# Minibinder mutations against 60S ribosomal protein L22

Target, 60S ribosomal protein L22: MAPTTARSAKNRQQKVTKKYIINASQPANDKIFDVSAFEKFLHDRIKVEGRVGNLGESVQISQVGDGKIEVITHIPFSGRYLKYLTKKFLKKQQLRDWLRVVSASKGVYELRFYNIVQDEAEEDDE

Starting binder: GLQERVNKKFKEDVAEFREVARQIRALKRKMRREKREGTASKKQRRANRKQLGKLKRRLLAIYSSIHSMRDYFNPERRAEKRRLMKELKRYLQ

In silico complex, binder last:
């Protein structure tokens, strides 16, 4: 194929599509976590080609369901990076002492309260 | 203007923070008294713990509102926020 010459090296760029979910439903419902502010933070802070604030079509961020953020990536993108940015946002909002980011399943992260602010009705087994 | 509305909202949120903190203290005193005297049923103790959790989350929500307010060139507001954070940690223990 004639076009496989020099442009073939550029076309070997791996196109990887992944979906990540950040579930902030509980703290958002309690009005502790601002999902829209978090969405904007991700838009402003995720780097694409070394540049922040310019996601284009490579990374798509949207709110889905009740207090969840979906991040769809079409470039190499790690869940660790997304988890790091989420923790950074929590620190900026002074919420790190009460909220932690856990991997609920592959590609799904959840914001959970530490025990001291959890719904204590769940302690009924004694 | 805008600064006046932010200052009014800040004062209102601080007042609500203090009120919720007062409710937490009152509930904790009630729970301690009932444990000492053996006067609360299992159902009542469960209800008390659930209410305490709700008050703690409300307190955190009020603090989050206060924290989101801009403190540009307002050191007194920054100082009050620091005091409220210390109080928040005390009540959420």
């Amino acid at each position: 194929m004639a076009p496989t010459t020099a442009r073939s090296a550029k076309n070997r760029q791996q196109k990887v599509t992944k979906k990540y979910i950040i579930n902030a439903s509980q703290p958002a419902n309690d009005k502790i976590f601002d999902v829209s502010a978090f969405e904007k933070f991700l838009h402003d802070r995720i780097k694409v080609e070394g540049r922040v604030g310019n996601l284009g079509e490579s990374v798509q961020i949207s709110q889905v369901g009740d207090g969840k953020i979906e991040v769809i990536t079409h470039i190499p993108f790690s869940g660790r990076y997304l988890k790091y940015l989420t923790k950074k946002f929590l620190k900026k909002q002074q919420l790190r002492d009460w909220l932690r980011v856990v991997s609920a399943s592959k590609g799904v992260y959840e914001l959970r309260f530490y025990n001291i602010v959890q719904d204590e009705a769940e302690e009924d087994d004694e | 203007g805008l600064q006046e509305r932010v200052n009014k909202k800040f004062k209102e949120d601080v007042a609500e923070f203090r009120e919720v903190a007062r409710q937490i203290r009152a509930l904790k005193r009630k729970m301690r008294r009932e444990k000492r005297e053996g006067t609360a049923s299992k159902k009542q103790r469960r209800a008390n713990r659930k209410q305490l959790g709700k008050l703690k989350r409300r307190l955190l929500a009020i603090y989050s509102s206060i924290h989101s307010m801009r403190d540009y060139f307002n050191p007194e507001r920054r100082a009050e926020k620091r005091r409220l954070m210390k109080e928040l940690k005390r009540y959420l223990q």

All structures were modeled, and the effects on binding are computed estimates that have not been tested by experiment.

## Leu88 to Tyr

Against the parent sequence (the best design so far, initially the starting binder), Leu88 to Tyr likely lost heavily on binding. Leu88, in the binder's third helix, had packed against target Trp98, whereas the tyrosine design could not be placed reliably on the target. The larger, hydroxyl-bearing ring may not have fitted beside the tryptophan.

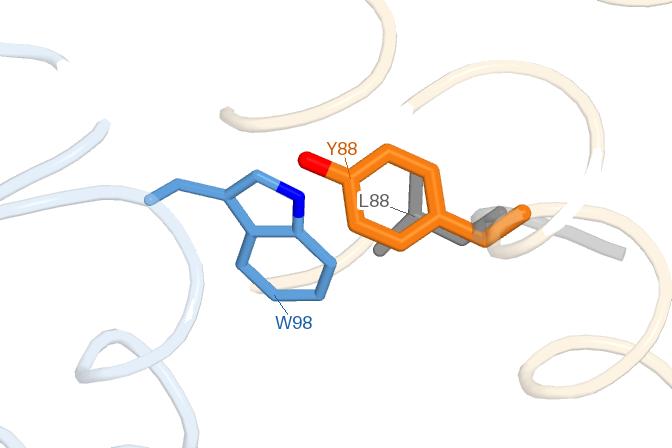
Leu88 to Tyr overlaid on the parent pose beside target Trp98, with the old side chain gray, the new one orange and target residues blue. In every panel, a dashed line is a polar contact in that particular model; a bond that most other predictions lack is treated as absent in the text.

## Ala61 to Leu

Versus the parent sequence, Ala61 to Leu was predicted to bind far worse. Ala61, in the second helix, had just grazed the target loop residues Asp30, Lys31 and Ile32. With leucine the binding mode became uncertain, suggesting that the loop left little room for a branched side chain.

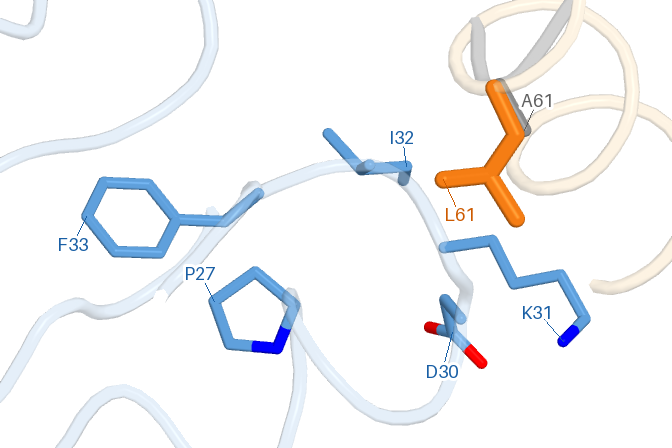
Ala61 to Leu overlaid on the parent pose near target Asp30, Lys31 and Ile32.

## His67 to Phe

With His67 changed to Phe, binding was expected to decrease. The second-helix histidine had rested against target Gln93 and Gln94, and the mutant gave no dependable complex. Phenylalanine kept a flat ring but lacked nitrogens, probably making it a poorer neighbor for two polar amides.

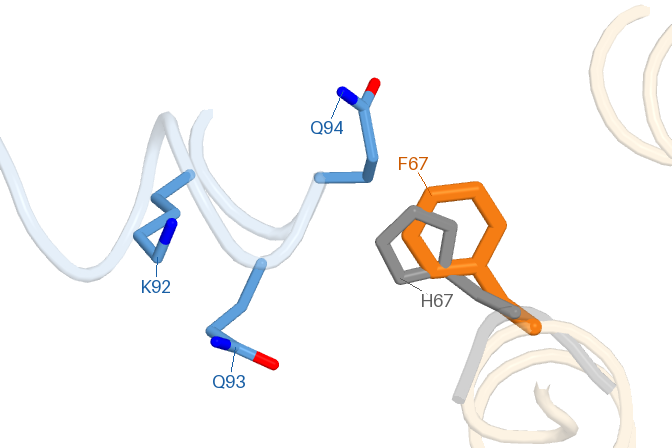
His67 to Phe with target Lys92, Gln93 and Gln94.

## Leu60 to Ala

Leu60 to Ala was a large predicted loss for binding. From the second helix, Leu60 had reached both Ile32 and Trp98 of the target. The alanine design had no well-defined placement, plausibly because a methyl group could not span these two hydrophobic residues.

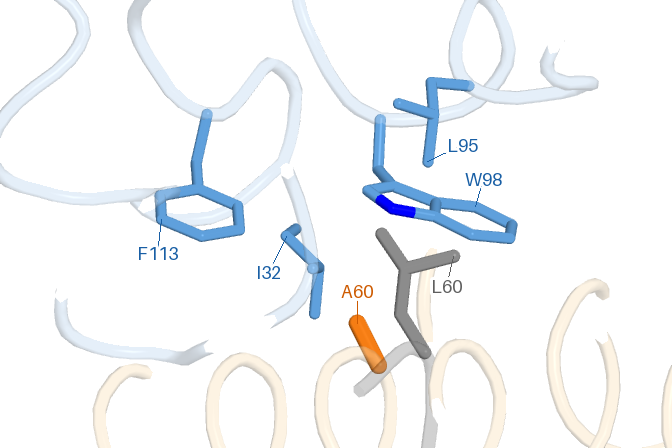
Leu60 to Ala among target Ile32, Leu95, Trp98 and Phe113.

## Leu60 to Met

The Leu60 to Met mutant was expected to bind much less avidly than the parent sequence. Methionine is hydrophobic and close to leucine in size, yet the packing on target Ile32 and Trp98 gave way to an unresolved binding mode. Together with alanine, this suggested that the site needed leucine's branched shape as well as its bulk.

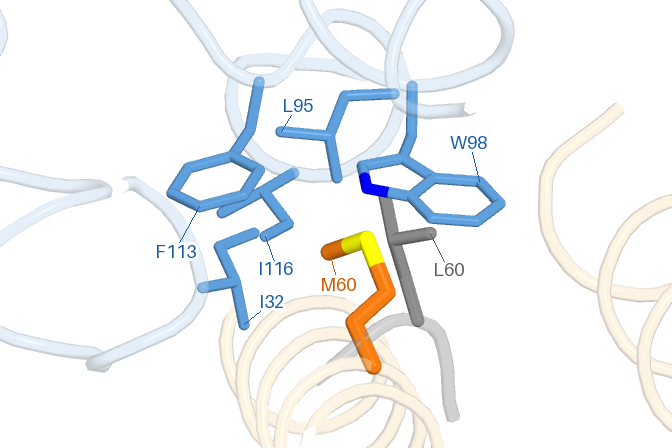
Leu60 to Met among target Ile32, Leu95, Trp98, Phe113 and Ile116.

## Arg57 to Gln

Incorporating Arg57 to Gln sharply reduced predicted affinity. This second-helix arginine had formed a salt bridge with target Asp30 while lying against target Phe113. Glutamine, shorter and neutral, could not supply the charge pair, which may be why no convincing complex emerged.

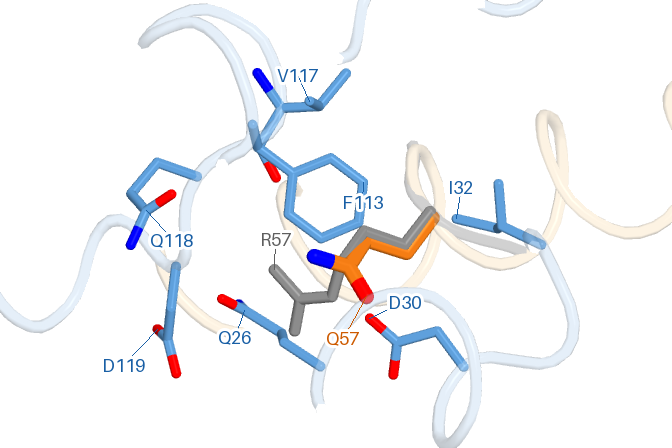
Arg57 to Gln overlaid on the parent pose near target Asp30, Ile32 and Phe113.

## Arg49 to Asn

Against the parent sequence, Arg49 to Asn likely tied on binding. Arg49, earlier in the second helix, had only brushed target Glu123, and asparagine packed against target Glu120 instead. Positive charge facing this acidic end of the target apparently mattered little, and the parent kept its arginine.

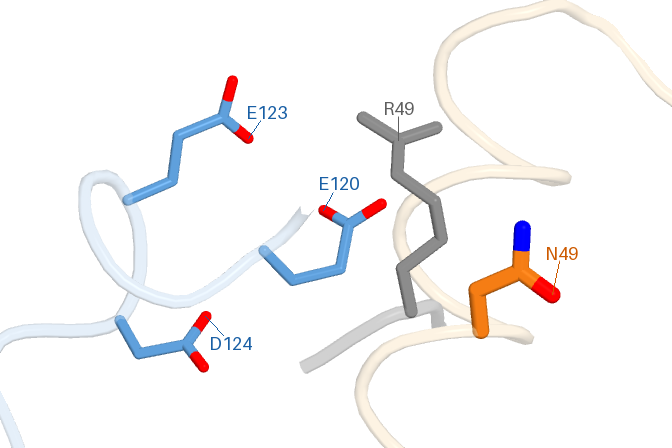
Arg49 to Asn with target Glu120, Glu123 and Asp124.

## Arg57 to Met

Versus the parent sequence, Arg57 to Met bound worse in the predictions, though the drop was smaller than with glutamine. Its position on the target was also uncertain. Methionine might have mimicked the arginine's hydrocarbon stem against target Phe113, but it had no charge to offer target Asp30.

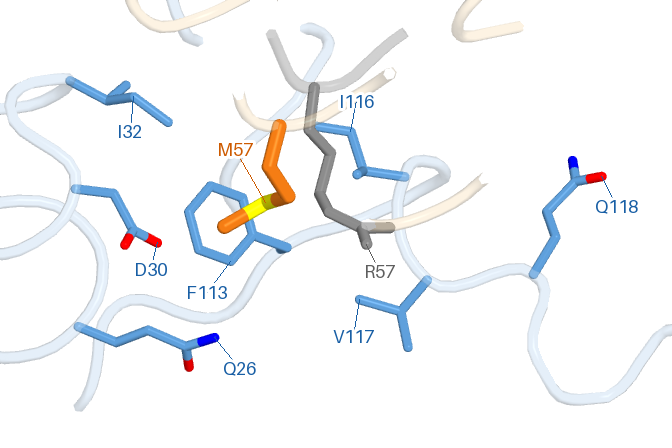
Arg57 to Met near target Asp30, Ile32 and Phe113.

## Leu92 to Glu

Once binder Leu92 became Glu, binding was expected to fall steeply. Near the end of the third helix, the leucine had covered target Trp98 and Ile116. The glutamate design found no trustworthy pose, consistent with the cost of pressing a carboxylate against a hydrophobic surface.

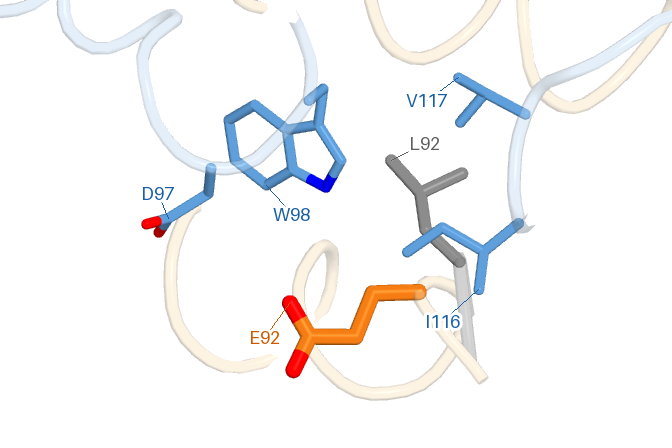
Leu92 to Glu overlaid on the parent pose near target Asp97, Trp98 and Ile116.

## Arg57 to Trp

Arg57 to Trp amounted to a major loss in modeled binding. The contacts with target Asp30 and Phe113 were replaced by no reliable arrangement, although an indole could in principle stack on phenylalanine. Amide, aliphatic and aromatic replacements had all fared worse, pointing to the missing salt bridge as a shared cause.

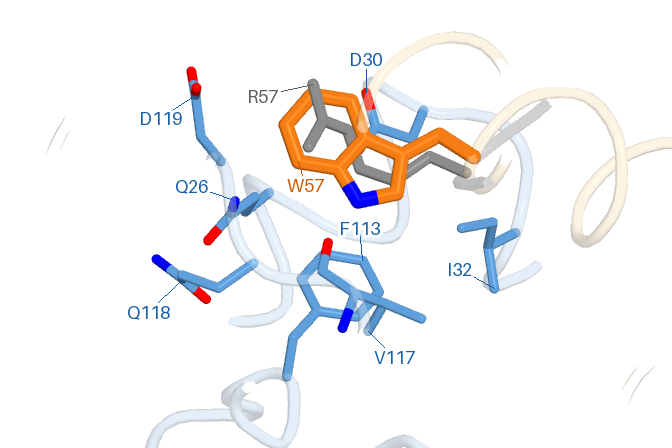
Arg57 to Trp overlaid on the parent pose near target Asp30, Ile32 and Phe113.

## Ala61 to Trp

The Ala61 to Trp mutant was predicted to hold the target far less avidly than the parent sequence. Alanine had sat lightly against target Asp30, Lys31 and Ile32, while the tryptophan design could not be positioned with confidence. As with leucine, crowding was the likely explanation: a faint contact did not imply spare room.

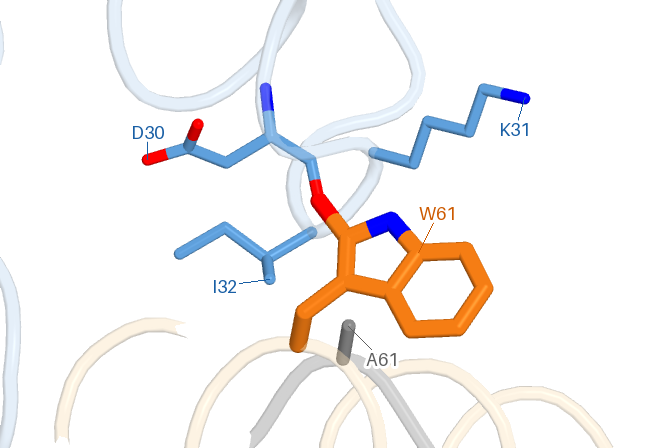
Ala61 to Trp beside target Asp30, Lys31 and Ile32.

## Ser64 to Ala

Incorporating Ser64 to Ala boosted predicted affinity. The second-helix serine had hydrogen-bonded to the backbone of target Ile32, and alanine packed against that residue instead. A nonpolar contact may have been worth more here than a hydroxyl that had to shed water to bind, and alanine also favors helices. This design became the parent sequence.

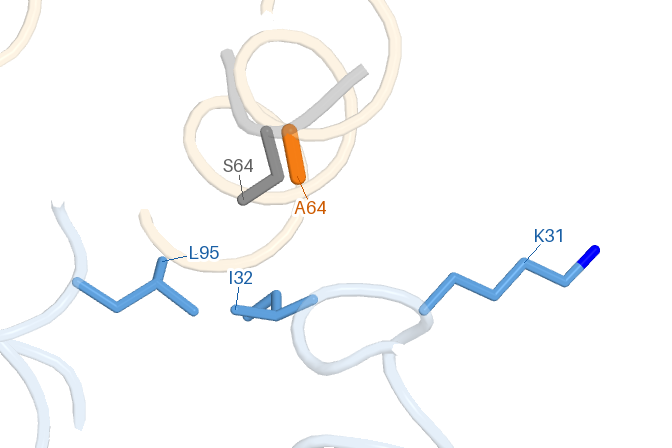
Ser64 to Ala with target Lys31, Ile32 and Leu95.

## Lys56 to Pro

Against the new parent sequence, Lys56 to Pro likely lost by a wide margin on binding. Lys56 had made only glancing contact with target Ile116, too little to explain why the mutant lacked a credible complex. Proline cannot donate a backbone hydrogen bond and probably distorted the second helix just before Arg57 and Leu60.

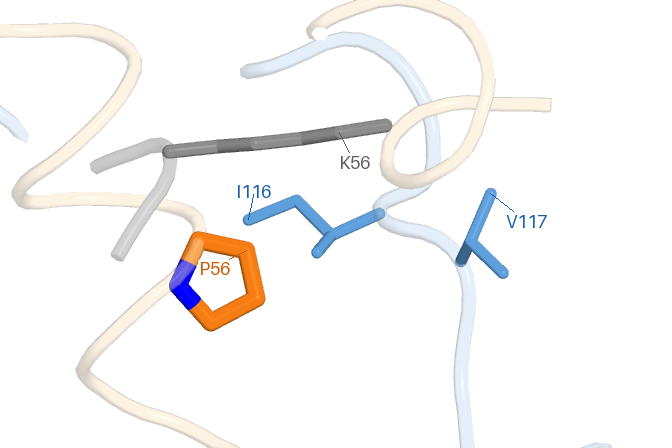
Lys56 to Pro near target Ile116 and Val117.

## Arg57 to Gln with Ala64

Versus the Ala64 parent sequence, Arg57 to Gln was computed to bind far worse. In this background the arginine had paired with target Asp30 and packed against target Ile32, Phe113 and Val117. Glutamine again left the pose in doubt, so the gain from Ala64 did not appear to make the arginine dispensable.

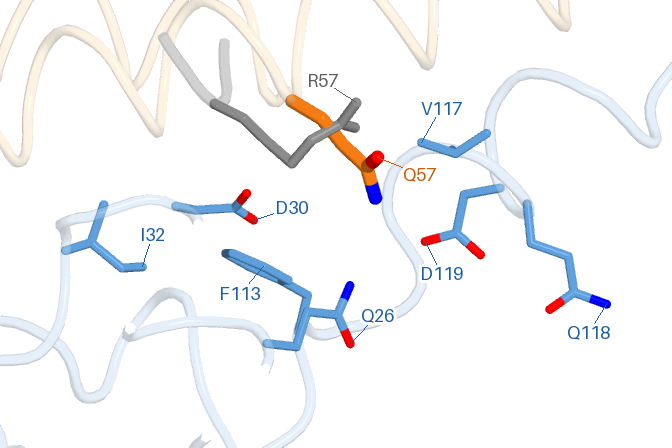
Arg57 to Gln in the Ala64 background, near target Asp30, Ile32, Phe113 and Val117.

## Thr39 to Ser

With Thr39 changed to Ser, binding was expected to stay about level. Neither side chain in this binder loop touched the target consistently. Elsewhere, binder Lys89 stopped packing on target Trp98, at no evident cost. The mutation was not carried forward.

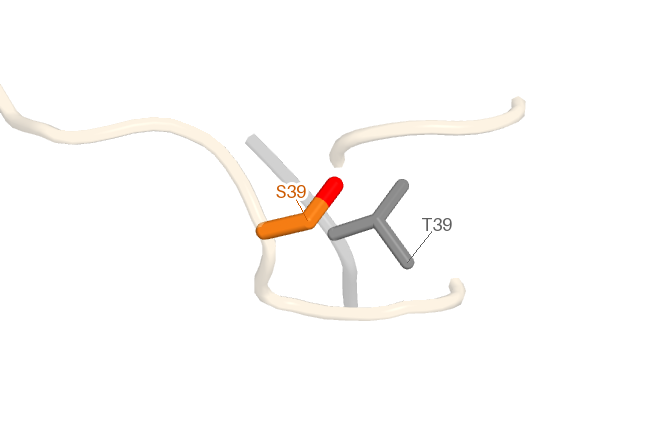
Thr39 to Ser, with no target residue close enough to be drawn.

## His67 to Gln

His67 to Gln was a predicted loss for binding. Histidine had packed on target Gln93 and Gln94, but glutamine only skimmed Gln94, and binder Leu60 lost its contact with target Leu95. Phenylalanine had offered a ring without polarity and glutamine offered polarity without a ring, so the site seemed to prefer both together.

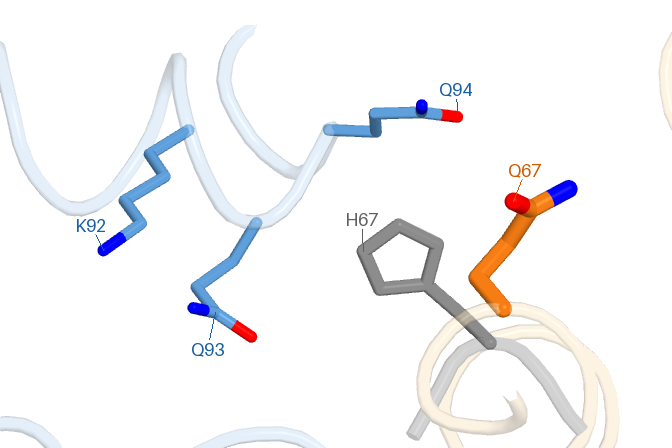
His67 to Gln with target Lys92, Gln93 and Gln94.

## Met85 to Tyr

The Met85 to Tyr mutant was expected to bind more avidly than the parent sequence. Methionine, in the third helix, had packed against target Gln94 and Trp98. Tyrosine kept both contacts and added a hydrogen bond to target Asp97. A ring with a polar tip plausibly suited this border between aromatic and acidic residues. The mutation joined Ala64 in the parent sequence.

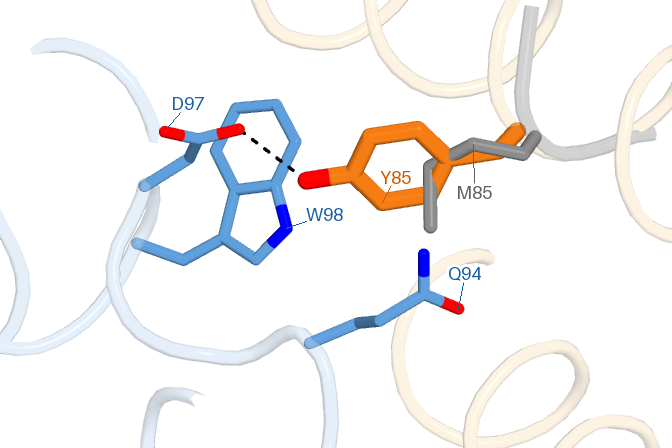
Met85 to Tyr with target Gln94, Asp97 and Trp98.

## Arg77 to Gln

Incorporating Arg77 to Gln raised predicted affinity, and the mutation was kept. Neither residue at this third-helix position made lasting contact with the target. Elsewhere, binder Lys81 gained a hydrogen bond to target Gln94, while binder Arg70 came near target Lys92, a potentially repulsive pairing. Any benefit was presumably indirect, and these mixed changes did not fully explain it.

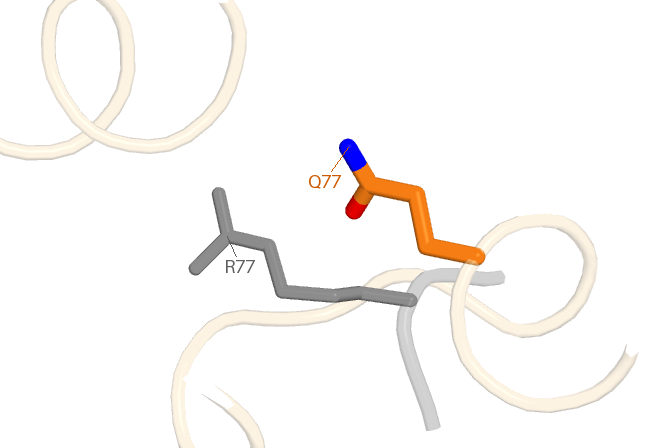
Arg77 to Gln, with no target residue near enough to be shown.

## Final design

The best design combined Ser64 to Ala, Met85 to Tyr and Arg77 to Gln. It was predicted to bind far better than the starting binder, with a confidently modeled interface.

Final binder: GLQERVNKKFKEDVAEFREVARQIRALKRKMRREKREGTASKKQRRANRKQLGKLKRRLLAIYASIHSMRDYFNPEQRAEKRRLYKELKRYLQ

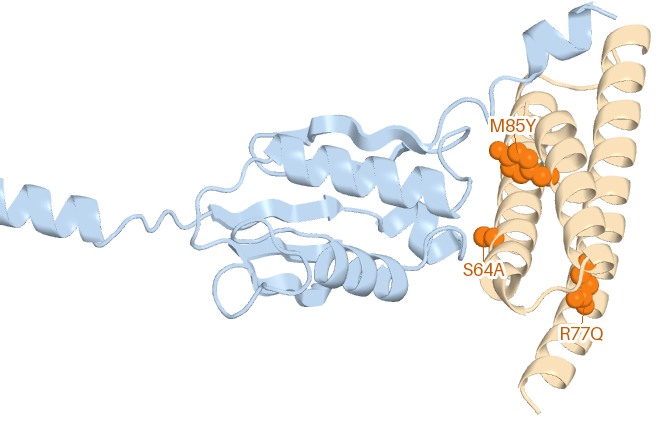
The whole final complex, with the target pale blue, the binder pale orange and side chains that differ from the start as orange spheres.

## What the target wants from a binder

The predictions favored a closely fitted hydrophobic center around target Ile32 and Trp98. Binder Leu60 reached both, along with target Leu95, while Leu88 packed on Trp98 and Leu92 on Trp98 and Ile116. Leucine outperformed every replacement tried at these positions. Facing the target's Asp30 to Ile32 loop, small nonpolar alanine was preferred at binder positions 61 and 64.

Around that center, the models favored side chains that combined packing with polar bonds. Binder Arg57 supplied a long stem for target Ile32 and Phe113 and a positive charge for Asp30. Binder Tyr85 lay on target Trp98 and bonded to Asp97. In the final complex, binder His67 packed on target Gln93 and Gln94 and hydrogen-bonded to Gln94 and the Lys92 backbone. Binder Tyr63 and Lys81 also bonded to Gln94, though neither was varied. Away from direct contact, glutamine was favored over arginine at binder position 77, while the changes at 39 and 49 made little difference.

The predictions argued against bulk at binder position 61, tyrosine at 88, a shorter or unbranched side chain at 60, negative charge at 92, replacing Arg57 or His67, and proline within the second helix.